An antibody Fv against a PadR family regulator

The target is a PadR family transcriptional regulator from Actinomycetota, possibly a single domain of the protein. The site is a mostly helical surface with a few loop residues.

Target sequence: MSNKQSMHMKGYVLQLFADRGPLWTDAVIDAVEAEYGVSGPYWRGTVRLTLVDLYAGGLLSEQEATVDPERTQGEERVLFKYALTDFGRERMAQSGLATNRGGVPA

Starting Fv: VH: DVQLVESGGGLVQPGGSRKLSCAASGFKFSYSEMHWVRQAPEMGLEWVAYINPIGSITYYGDTVKGRFTISRDNPKNTLFLQMTSLRSEDTAMYYCARVADLLFSFKLPMDYWGQGTSVTVSS VL: NIMLTQSPSSLAVSAGERVTMSCKSTQSLLYGNYEKSFLAWYQQKPGQSPKLLIYWASTRASGVPDRFTGSGSGTDFTLTINSVQPEDLAVYYCHQYVSGHTFGGGTKLEIK

This is the structural model for those sequences.
């Protein structure tokens, strides 16, 4: 996998939020696993780091947090609910990603 | 041309306060992560603080946590470092530094640094 | 808490010689898919602020001459200057940005 191809995940994740609205960590993991045909703790960790990076950069905001072992493979791991920020939408548009069809605000 | 110009340094007494400014031009300041890094005389570099593009997330080095506050005024293209409870070991040249704006790149380091402003903490 | 150790602390060479300097990390600097090490090299000439040379361990920053080469991955990193020029007189710092930010102690390069 080249460096150019590995950049797809941040773009894909941002589009998930643009398309679906706020999402919990586990829902994002499920979507990435399905889209990329991947699974397991390595990829779950990679998605979590990606979400943390987007949150730290101000592209996602943190809405809610919870602990639910049934959704985290029996672990007491925090789940976060993220939402795309106005800054995130601006950066997606500036980068050529579609935020909504027909220019309708999300 | 990218420019970062620090100001607000000078002589200050121990326990005192000082607010540093960094005026930015030549790039989209509001898209950039920003840092403060300091260098004591004849010494190496020490990271001080980080702030994300919208100002919602900040991080601090262990030696300044609780005493220093990084902030930004994006409409004015200005970065700040509010320093309080100053100690002699805070004596240093203070640099502001930006991270290049590559949204979909892997995490990047600082790629442009200002010329610095000197802070001397002395009785 | 990631620490960086640079070696040697200083060295002196003649112009045209090849120079190699080391940066070692107490923890791996790989991130995500283990394809990128978040290690940078900075050059600080006397009286100047630092200038970025290398990021992601081996990627040359814009405008940096081809004689500067970064290599290594994980914990062991090297900066090589293939044919040192008089203007390369500086202190060279490595910098990790995986978890927090840490700089090495620097390697001072002098030109005979």
């Amino acid at each position: 996998m080249s460096n150019k191809q590995s950049m797809h995940m941040k773009g894909y994740v941002l589009q998930l939020f643009a398309d679906r609205g706020p999402l919990w960590t586990d829902a994002v993991i499920d979507a990435v696993e399905a889209e990329y045909g991947v699974s397991g703790p390595y990829w779950r960790g990679t998605v979590r780091l990606t979400l943390v990076d987007l949150y730290a950069g101000g592209l996602l905001s943190e809405q809610e947090a919870t602990v639910d072992p049934e959704r985290t493979q029996g672990e007491e791991r925090v789940l976060f609910k993220y939402a795309l920020t106005d800054f995130g939408r601006e950066r997606m548009a500036q980068s050529g990603l579609a935020t909504n069809r027909g220019g309708v605000p999300a | 041309d990218v420019q970062l110009v620090e100001s607000g340094g000078g002589l200050v007494q121990p326990g005192g306060s000082r607010k540093l400014s960094c005026a930015a031009s030549g790039f989209k300041f509001s898209y950039s992560e920003m840092h403060w890094v300091r260098q004591a005389p004849e010494m190496g570099l020490e990271w001080v603080a980080y702030i994300n593009p919208i100002g919602s997330i900040t991080y601090y080095g262990d030696t300044v946590k609780g005493r220093f506050t990084i902030s930004r005024d994006n409409p004015k293209n200005t970065l700040f470092l509010q320093m309080t409870s100053l100690r002699s070991e805070d004596t240093a040249m203070y640099y502001c530094a930006r991270v290049a704006d590559l949204l979909f790149s892997f995490k990047l380091p600082m790629d442009y640094w200002g010329q610095g402003t000197s802070v001397t903490v002395s009785s | 808490n990631i620490m960086l150790t640079q070696s040697p602390s200083s060295l002196a060479v003649s112009a045209g010689e090849r120079v190699t300097m080391s940066c070692k990390s107490t923890q791996s600097l790989l991130y995500g898919n283990y394809e990128k090490s978040f290690l940078a090299w900075y050059q600080q000439k006397p009286g100047q602020s630092p200038k970025l040379l290398i990021y992601w361990a081996s990627t040359r920053a814009s405008g940096v001459p081809d004689r500067f080469t970064g290599s290594g991955s994980g914990t062991d990193f090297t900066l090589t200057i293939n044919s040192v020029q008089p203007e390369d007189l500086a202190v060279y710092y490595c910098h990790q940005y995986v978890s927090g930010h840490t700089f090495g102690g620097g390697t001072k390069l002098e030109i005979k």

Every structure and outcome here is a model's prediction of the interface, and none is a laboratory measurement. Numbering is sequential along each chain. Binder residues are marked VH or VL, and unmarked residues are the target's. Each variant is compared with its parent, the best design so far, which stays in place unless a replacement is stated.

(1) VH changes from Y to T at position 31, where the tyrosine packs against F87, E90, R91 and Q94 and hydrogen bonds to E90. The substitution is predicted to impair binding severely, and no reliable pose emerges. Threonine is probably too short to cover this helical face or reach E90.

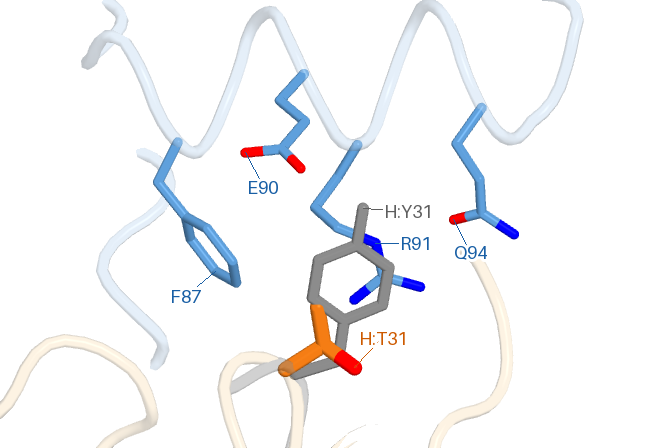
VH Y to T at position 31, overlaid on the parent pose near F87, E90, R91 and Q94, with the old side chain gray, the new one orange and target residues blue. Dashes in these pictures mark polar contacts in a single prediction; the discussion ignores those that don't recur across predictions.

(2) VH takes D to S at position 101 and L to F at 103, and VL takes E to Y at 35. In the parent, VH D101 forms a salt bridge with R91, VH L103 rests on L59 and R91, and VL E35 grazes S2 and N3. The modelled interaction gets much weaker, with no dependable placement. Losing the charge pair is a plausible cause, though it is not isolated.

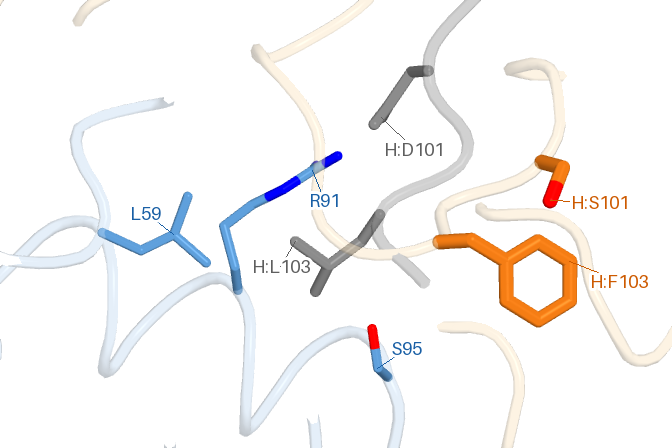
VH D to S at position 101 and L to F at 103, with L59, R91 and S95.

(3) The substitutions are VH L to N at position 108, VL Y to D at 34 and VL K to N at 36. Of the old residues, only VL K36 touches the target, lightly, at N3. Predicted binding falls sharply and the pose becomes uncertain. The contacts do not explain this; altered loop shape might.

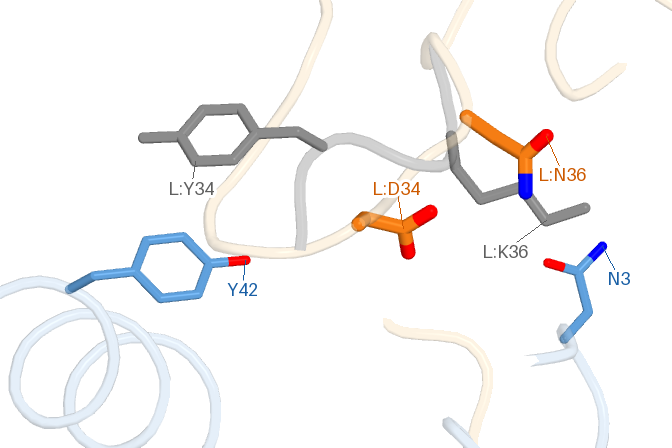
VL Y to D at position 34 and K to N at 36, overlaid near N3 and Y42.

(4) VH changes from I to V at position 57 and F to Y at 104, and VL from N to Y at 33. VH I57 lies on Y55 and A56, and VH F104 sits among K10, G11, L14, S95 and L97. VL N33 contacts Y42 and W43, with a backbone hydrogen bond to Y42. The modelled interaction gets weaker, leaving no trustworthy pose. A hydroxyl may suit the largely nonpolar pocket around VH 104 poorly, but the other substitutions could contribute.

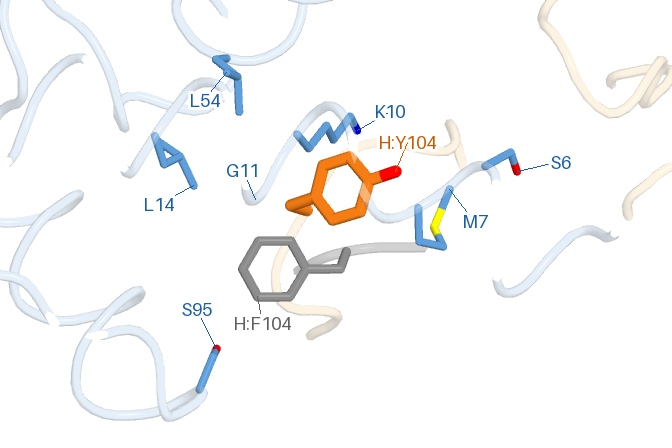
VH F to Y at position 104, overlaid near K10, G11, L14 and S95.

(5) VH takes Y to L at position 31, P to D at 53 and D to Y at 101. The old residues respectively cover the helix from F87 to Q94, touch G57 and F87, and pair with R91. The combination is predicted to impair binding greatly and cannot be placed reliably. Neither the hydrogen bond to E90 nor the salt bridge can survive, which may account for it.

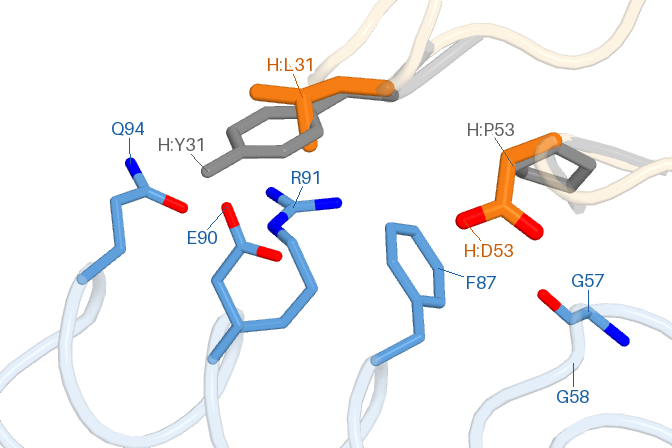
VH Y to L at position 31 and P to D at 53, overlaid near G57, F87, E90 and R91.

(6) This variant has VH S to L at position 56, VH I to L at 57 and VL Y to R at 31. VH S56 brushes G58, VH I57 contacts Y55 and A56, and VL Y31 packs against L49 and hydrogen bonds to D53. A far weaker modelled interaction results, without a settled pose. Arginine could pair with D53 but may replace the ring poorly against L49; the VH substitutions remain possible causes.

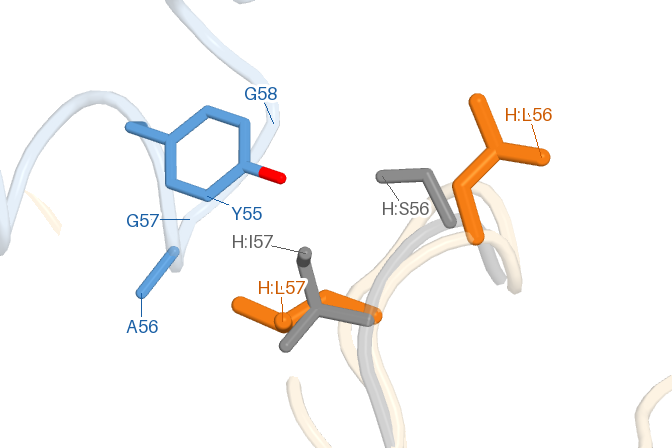
VH S to L at position 56 and I to L at 57, overlaid near Y55, A56, G57 and G58.

(7) VH changes from S to G at position 105, where serine makes only slight contact with K10. Predicted binding drops steeply, and no clear pose remains. So light a contact hardly explains the loss. Glycine may instead loosen the CDR-H3 loop that presents VH F104.

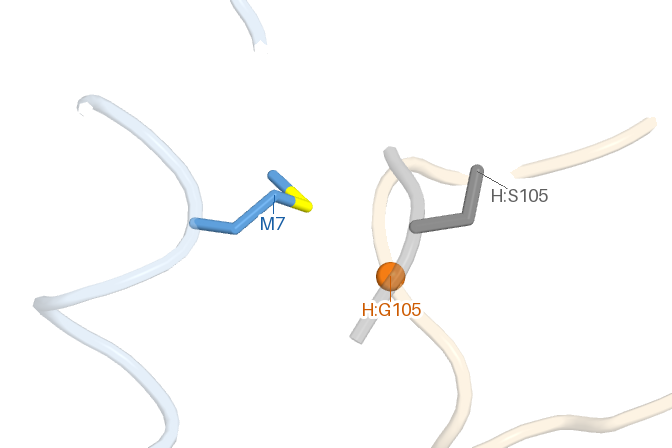
VH S to G at position 105, overlaid near M7.

(8) VH takes S to Y at position 32 and S to N at 56, and VL takes E to Q at 35. VH S32 has no steady contact, VH S56 skims G58, and VL E35 skims S2 and N3. The modelled interaction gets much weaker and its geometry is unresolved. These marginal contacts offer no explanation.

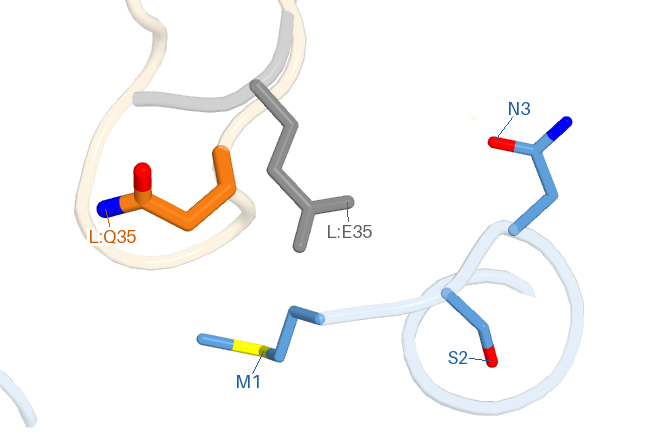
VL E to Q at position 35, with M1, S2 and N3.

(9) VL changes from N to D at position 33, which lies against Y42 and W43 and bonds to Y42 through the backbone. This is predicted to impair binding, and the pose is uncertain. Because the two side chains are alike in shape, the likely cost is trading a neutral amide for a charge beside aromatic rings.

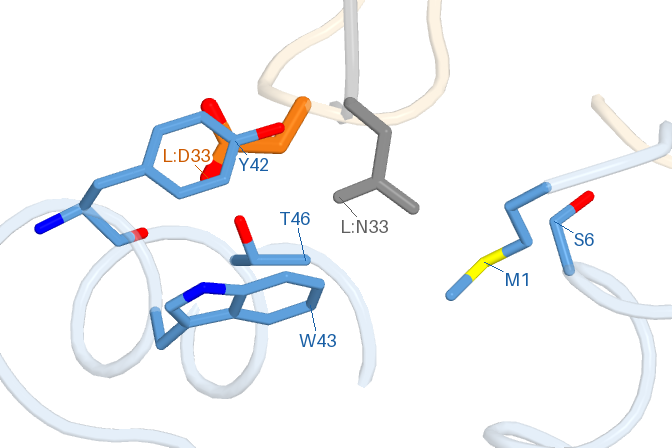
VL N to D at position 33, overlaid near Y42, W43 and T46.

(10) The substitutions are VH I to V at position 57, VH L to Y at 102 and VL Y to D at 34. VH I57 rests on Y55 and A56, while the other two lack steady contacts. The modelled interaction gets stronger, and this variant becomes the parent. VH V57 keeps both neighbors, VH Y102 has no steady partner, and VL D34 grazes N3. VH P53 leaves G57, VH F104 leaves G11, and VL N33 loses its bond to Y42. The contacts do not explain the gain, but VH V57 and VL D34 look less likely to have caused the losses in variants 4 and 3.

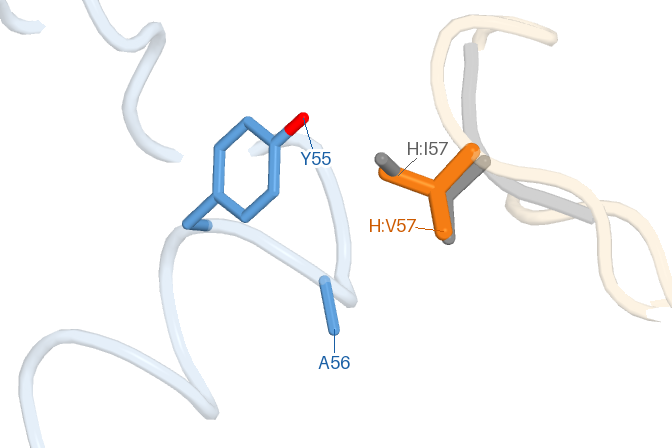
VH I to V at position 57, with Y55 and A56.

(11) VH takes E to P at position 33, L to P at 103 and F to Y at 106. In this parent, VH E33 has no steady contact, VH L103 lies on R91 and S95, and VH F106 lies on D53. The set is predicted to improve binding and is carried forward as the parent. VH P33 stays clear of the target, VH P103 only brushes R91 and S95, and VH Y106 spreads across D53, A56 and G57. VH Y59 gains contact with A56, and VH S105 hydrogen bonds to K10. Proline may steady the loop while tyrosine broadens contact, though no substitution is isolated.

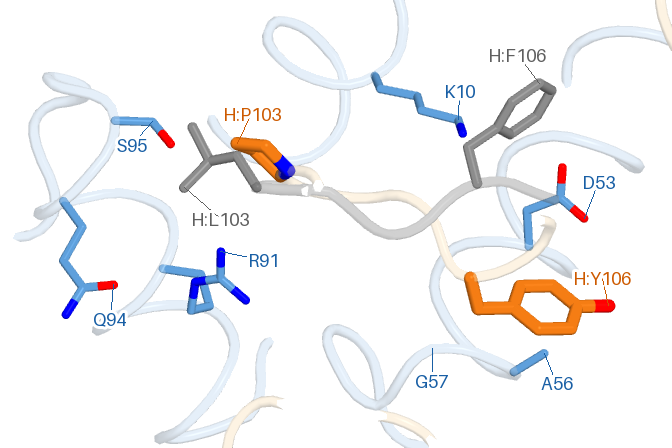
VH L to P at position 103 and F to Y at 106, with D53, A56, G57, R91 and S95.

(12) VH changes from Y to F at position 31 and F to N at 104, and VL from Y to F at 31. VH Y31 now hydrogen bonds to E90 and Q94, and VL Y31 to D53. VH F104 fills a pocket lined by K10, L14, L59, R91, M92, S95 and L97. The modelled interaction gets far weaker, with no credible pose. Removing both hydroxyls and the pocket-filling ring gives several possible causes.

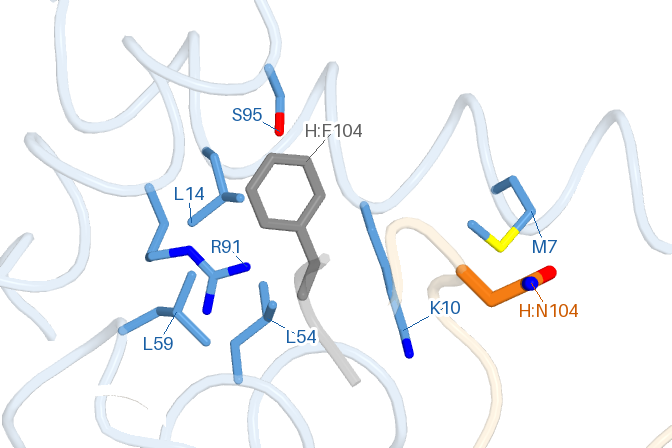
VH F to N at position 104, overlaid near K10, L14, L59, R91 and S95.

(13) VH changes from Y to G at position 59, where the ring contacts A56. The substitution is predicted to improve binding, making this the new parent. Glycine has no steady contact. VH Y50 loses a hydrogen bond to the A56 backbone, VH N52 leaves G57, and VH V57 leaves A56. However, VH Y106 now packs against L59 and hydrogen bonds to R91. Removing the ring may let the Fv settle in a way that favors CDR-H3.

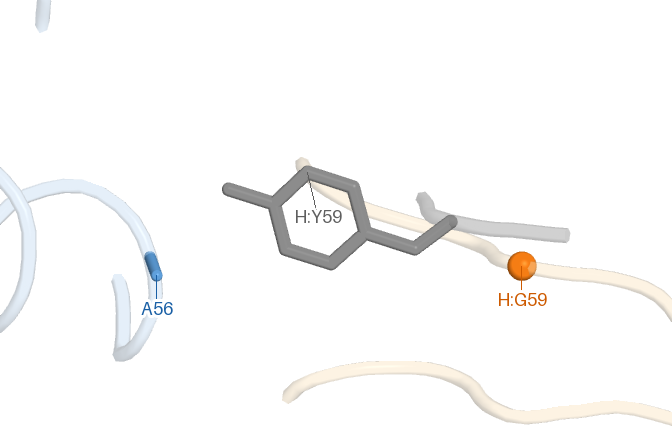
VH Y to G at position 59, with A56.

(14) VH takes Y to K at position 102, F to I at 104 and S to F at 105. The old residues respectively touch M7, fill the pocket and hydrogen bond to K10. Predicted binding suffers greatly, and the Fv has no reliable position. Isoleucine may underfill the pocket, phenylalanine cannot replace the serine hydroxyl, and lysine brings positive charge near K10; their shares are unknown.

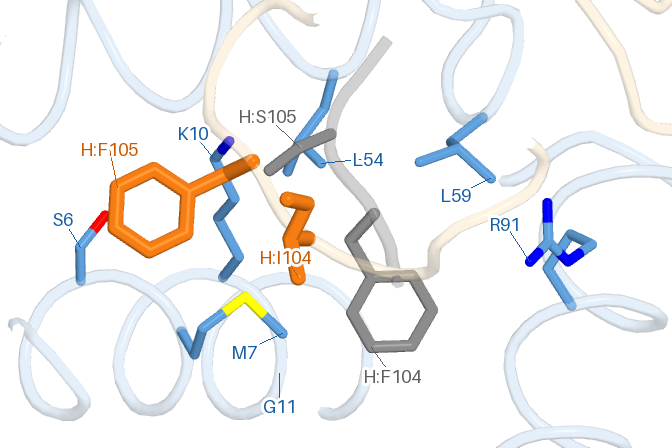
VH F to I at position 104 and S to F at 105, overlaid near M7, K10, L59 and R91.

(15) VH changes from Y to L at position 50, P to R at 53 and D to E at 101. VH Y50 grazes A56, VH P53 rests on F87, and VH D101 pairs with R91. The modelled interaction gets much weaker and the pose is indeterminate. Glutamate keeps the charge, so its extra length or the other substitutions, perhaps arginine crowding F87, may be responsible.

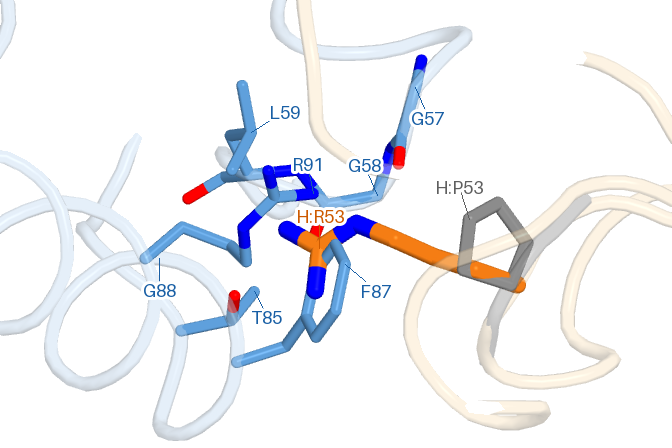
VH P to R at position 53, overlaid near G57, F87 and R91.

(16) VL changes from Y to G at position 31, which packs against L49 and D53 and hydrogen bonds to D53. The change is predicted to impair binding. Glycine makes no steady contact, and VL D34 loses N3. The ring and its hydroxyl probably help anchor CDR-L1.

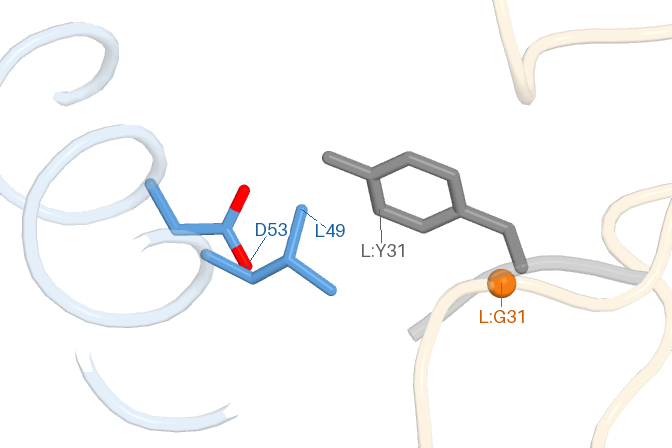
VL Y to G at position 31, with L49 and D53.

(17) VH takes Y to L at position 106, and VL takes Y to W at 31 and D to M at 34. VH Y106 contacts G57, L59 and F87 and bonds to R91, VL Y31 engages L49 and D53, and VL D34 touches N3. The modelled interaction gets weaker. VL W31 preserves the packing and hydrogen bond, and VL M34 moves to S6. VH L106 merely grazes K10, and VH S105 loses its bond to K10. Losing VH Y106 is the likeliest cause, although it is not tested alone.

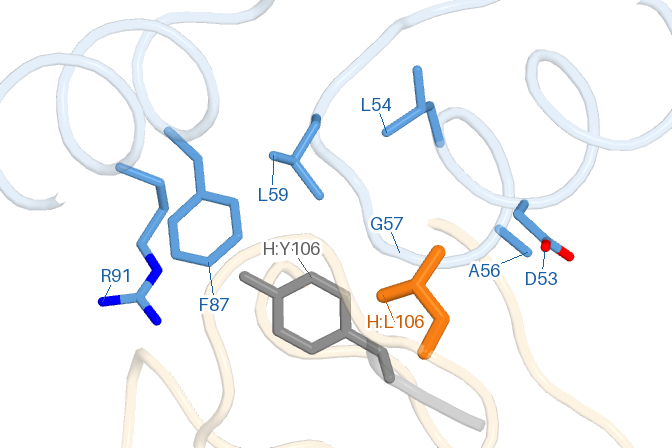
VH Y to L at position 106, with G57, L59, F87 and R91.

The best design is variant 13, which also carries the substitutions of variants 10 and 11. It has a confidently modelled interface and is predicted to bind far better than the start.

Final Fv: VH: DVQLVESGGGLVQPGGSRKLSCAASGFKFSYSPMHWVRQAPEMGLEWVAYINPIGSVTGYGDTVKGRFTISRDNPKNTLFLQMTSLRSEDTAMYYCARVADYPFSYKLPMDYWGQGTSVTVSS VL: NIMLTQSPSSLAVSAGERVTMSCKSTQSLLYGNDEKSFLAWYQQKPGQSPKLLIYWASTRASGVPDRFTGSGSGTDFTLTINSVQPEDLAVYYCHQYVSGHTFGGGTKLEIK

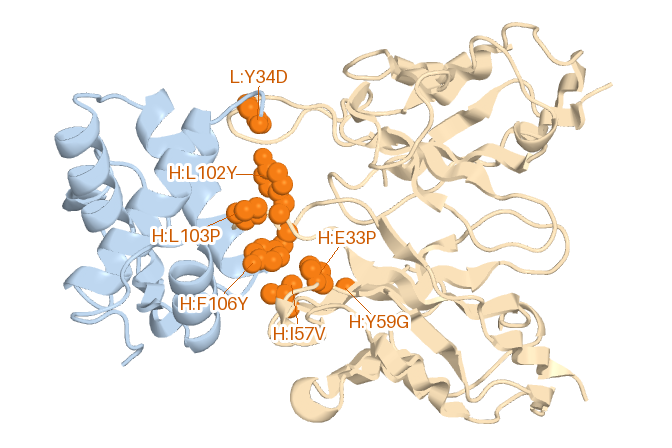
The final complex, with the target pale blue, the binder pale orange and side chains that differ from the start as orange spheres.

For this target, the predictions favor aromatic anchors supported by polar contacts. VH Y31 covers F87, E90, R91 and Q94 and bonds to E90, while at VL 31 a ring with a hydrogen-bond donor suits L49 and D53. Single substitutions support both positions. Contacts and combined substitutions point to phenylalanine at VH 104 for the L14, L59 and L97 pocket, and to aspartate at VH 101 and tyrosine at VH 106 for R91. The predictions also favor serine at VH 105 beside K10, neutral asparagine at VL 33, which ends up against T46 and T50, and glycine over tyrosine at VH 59. They argue against shrinking the anchors, placing glycine at VH 105 or a negative charge at VL 33, and assuming that a lightly contacting loop residue is free to change.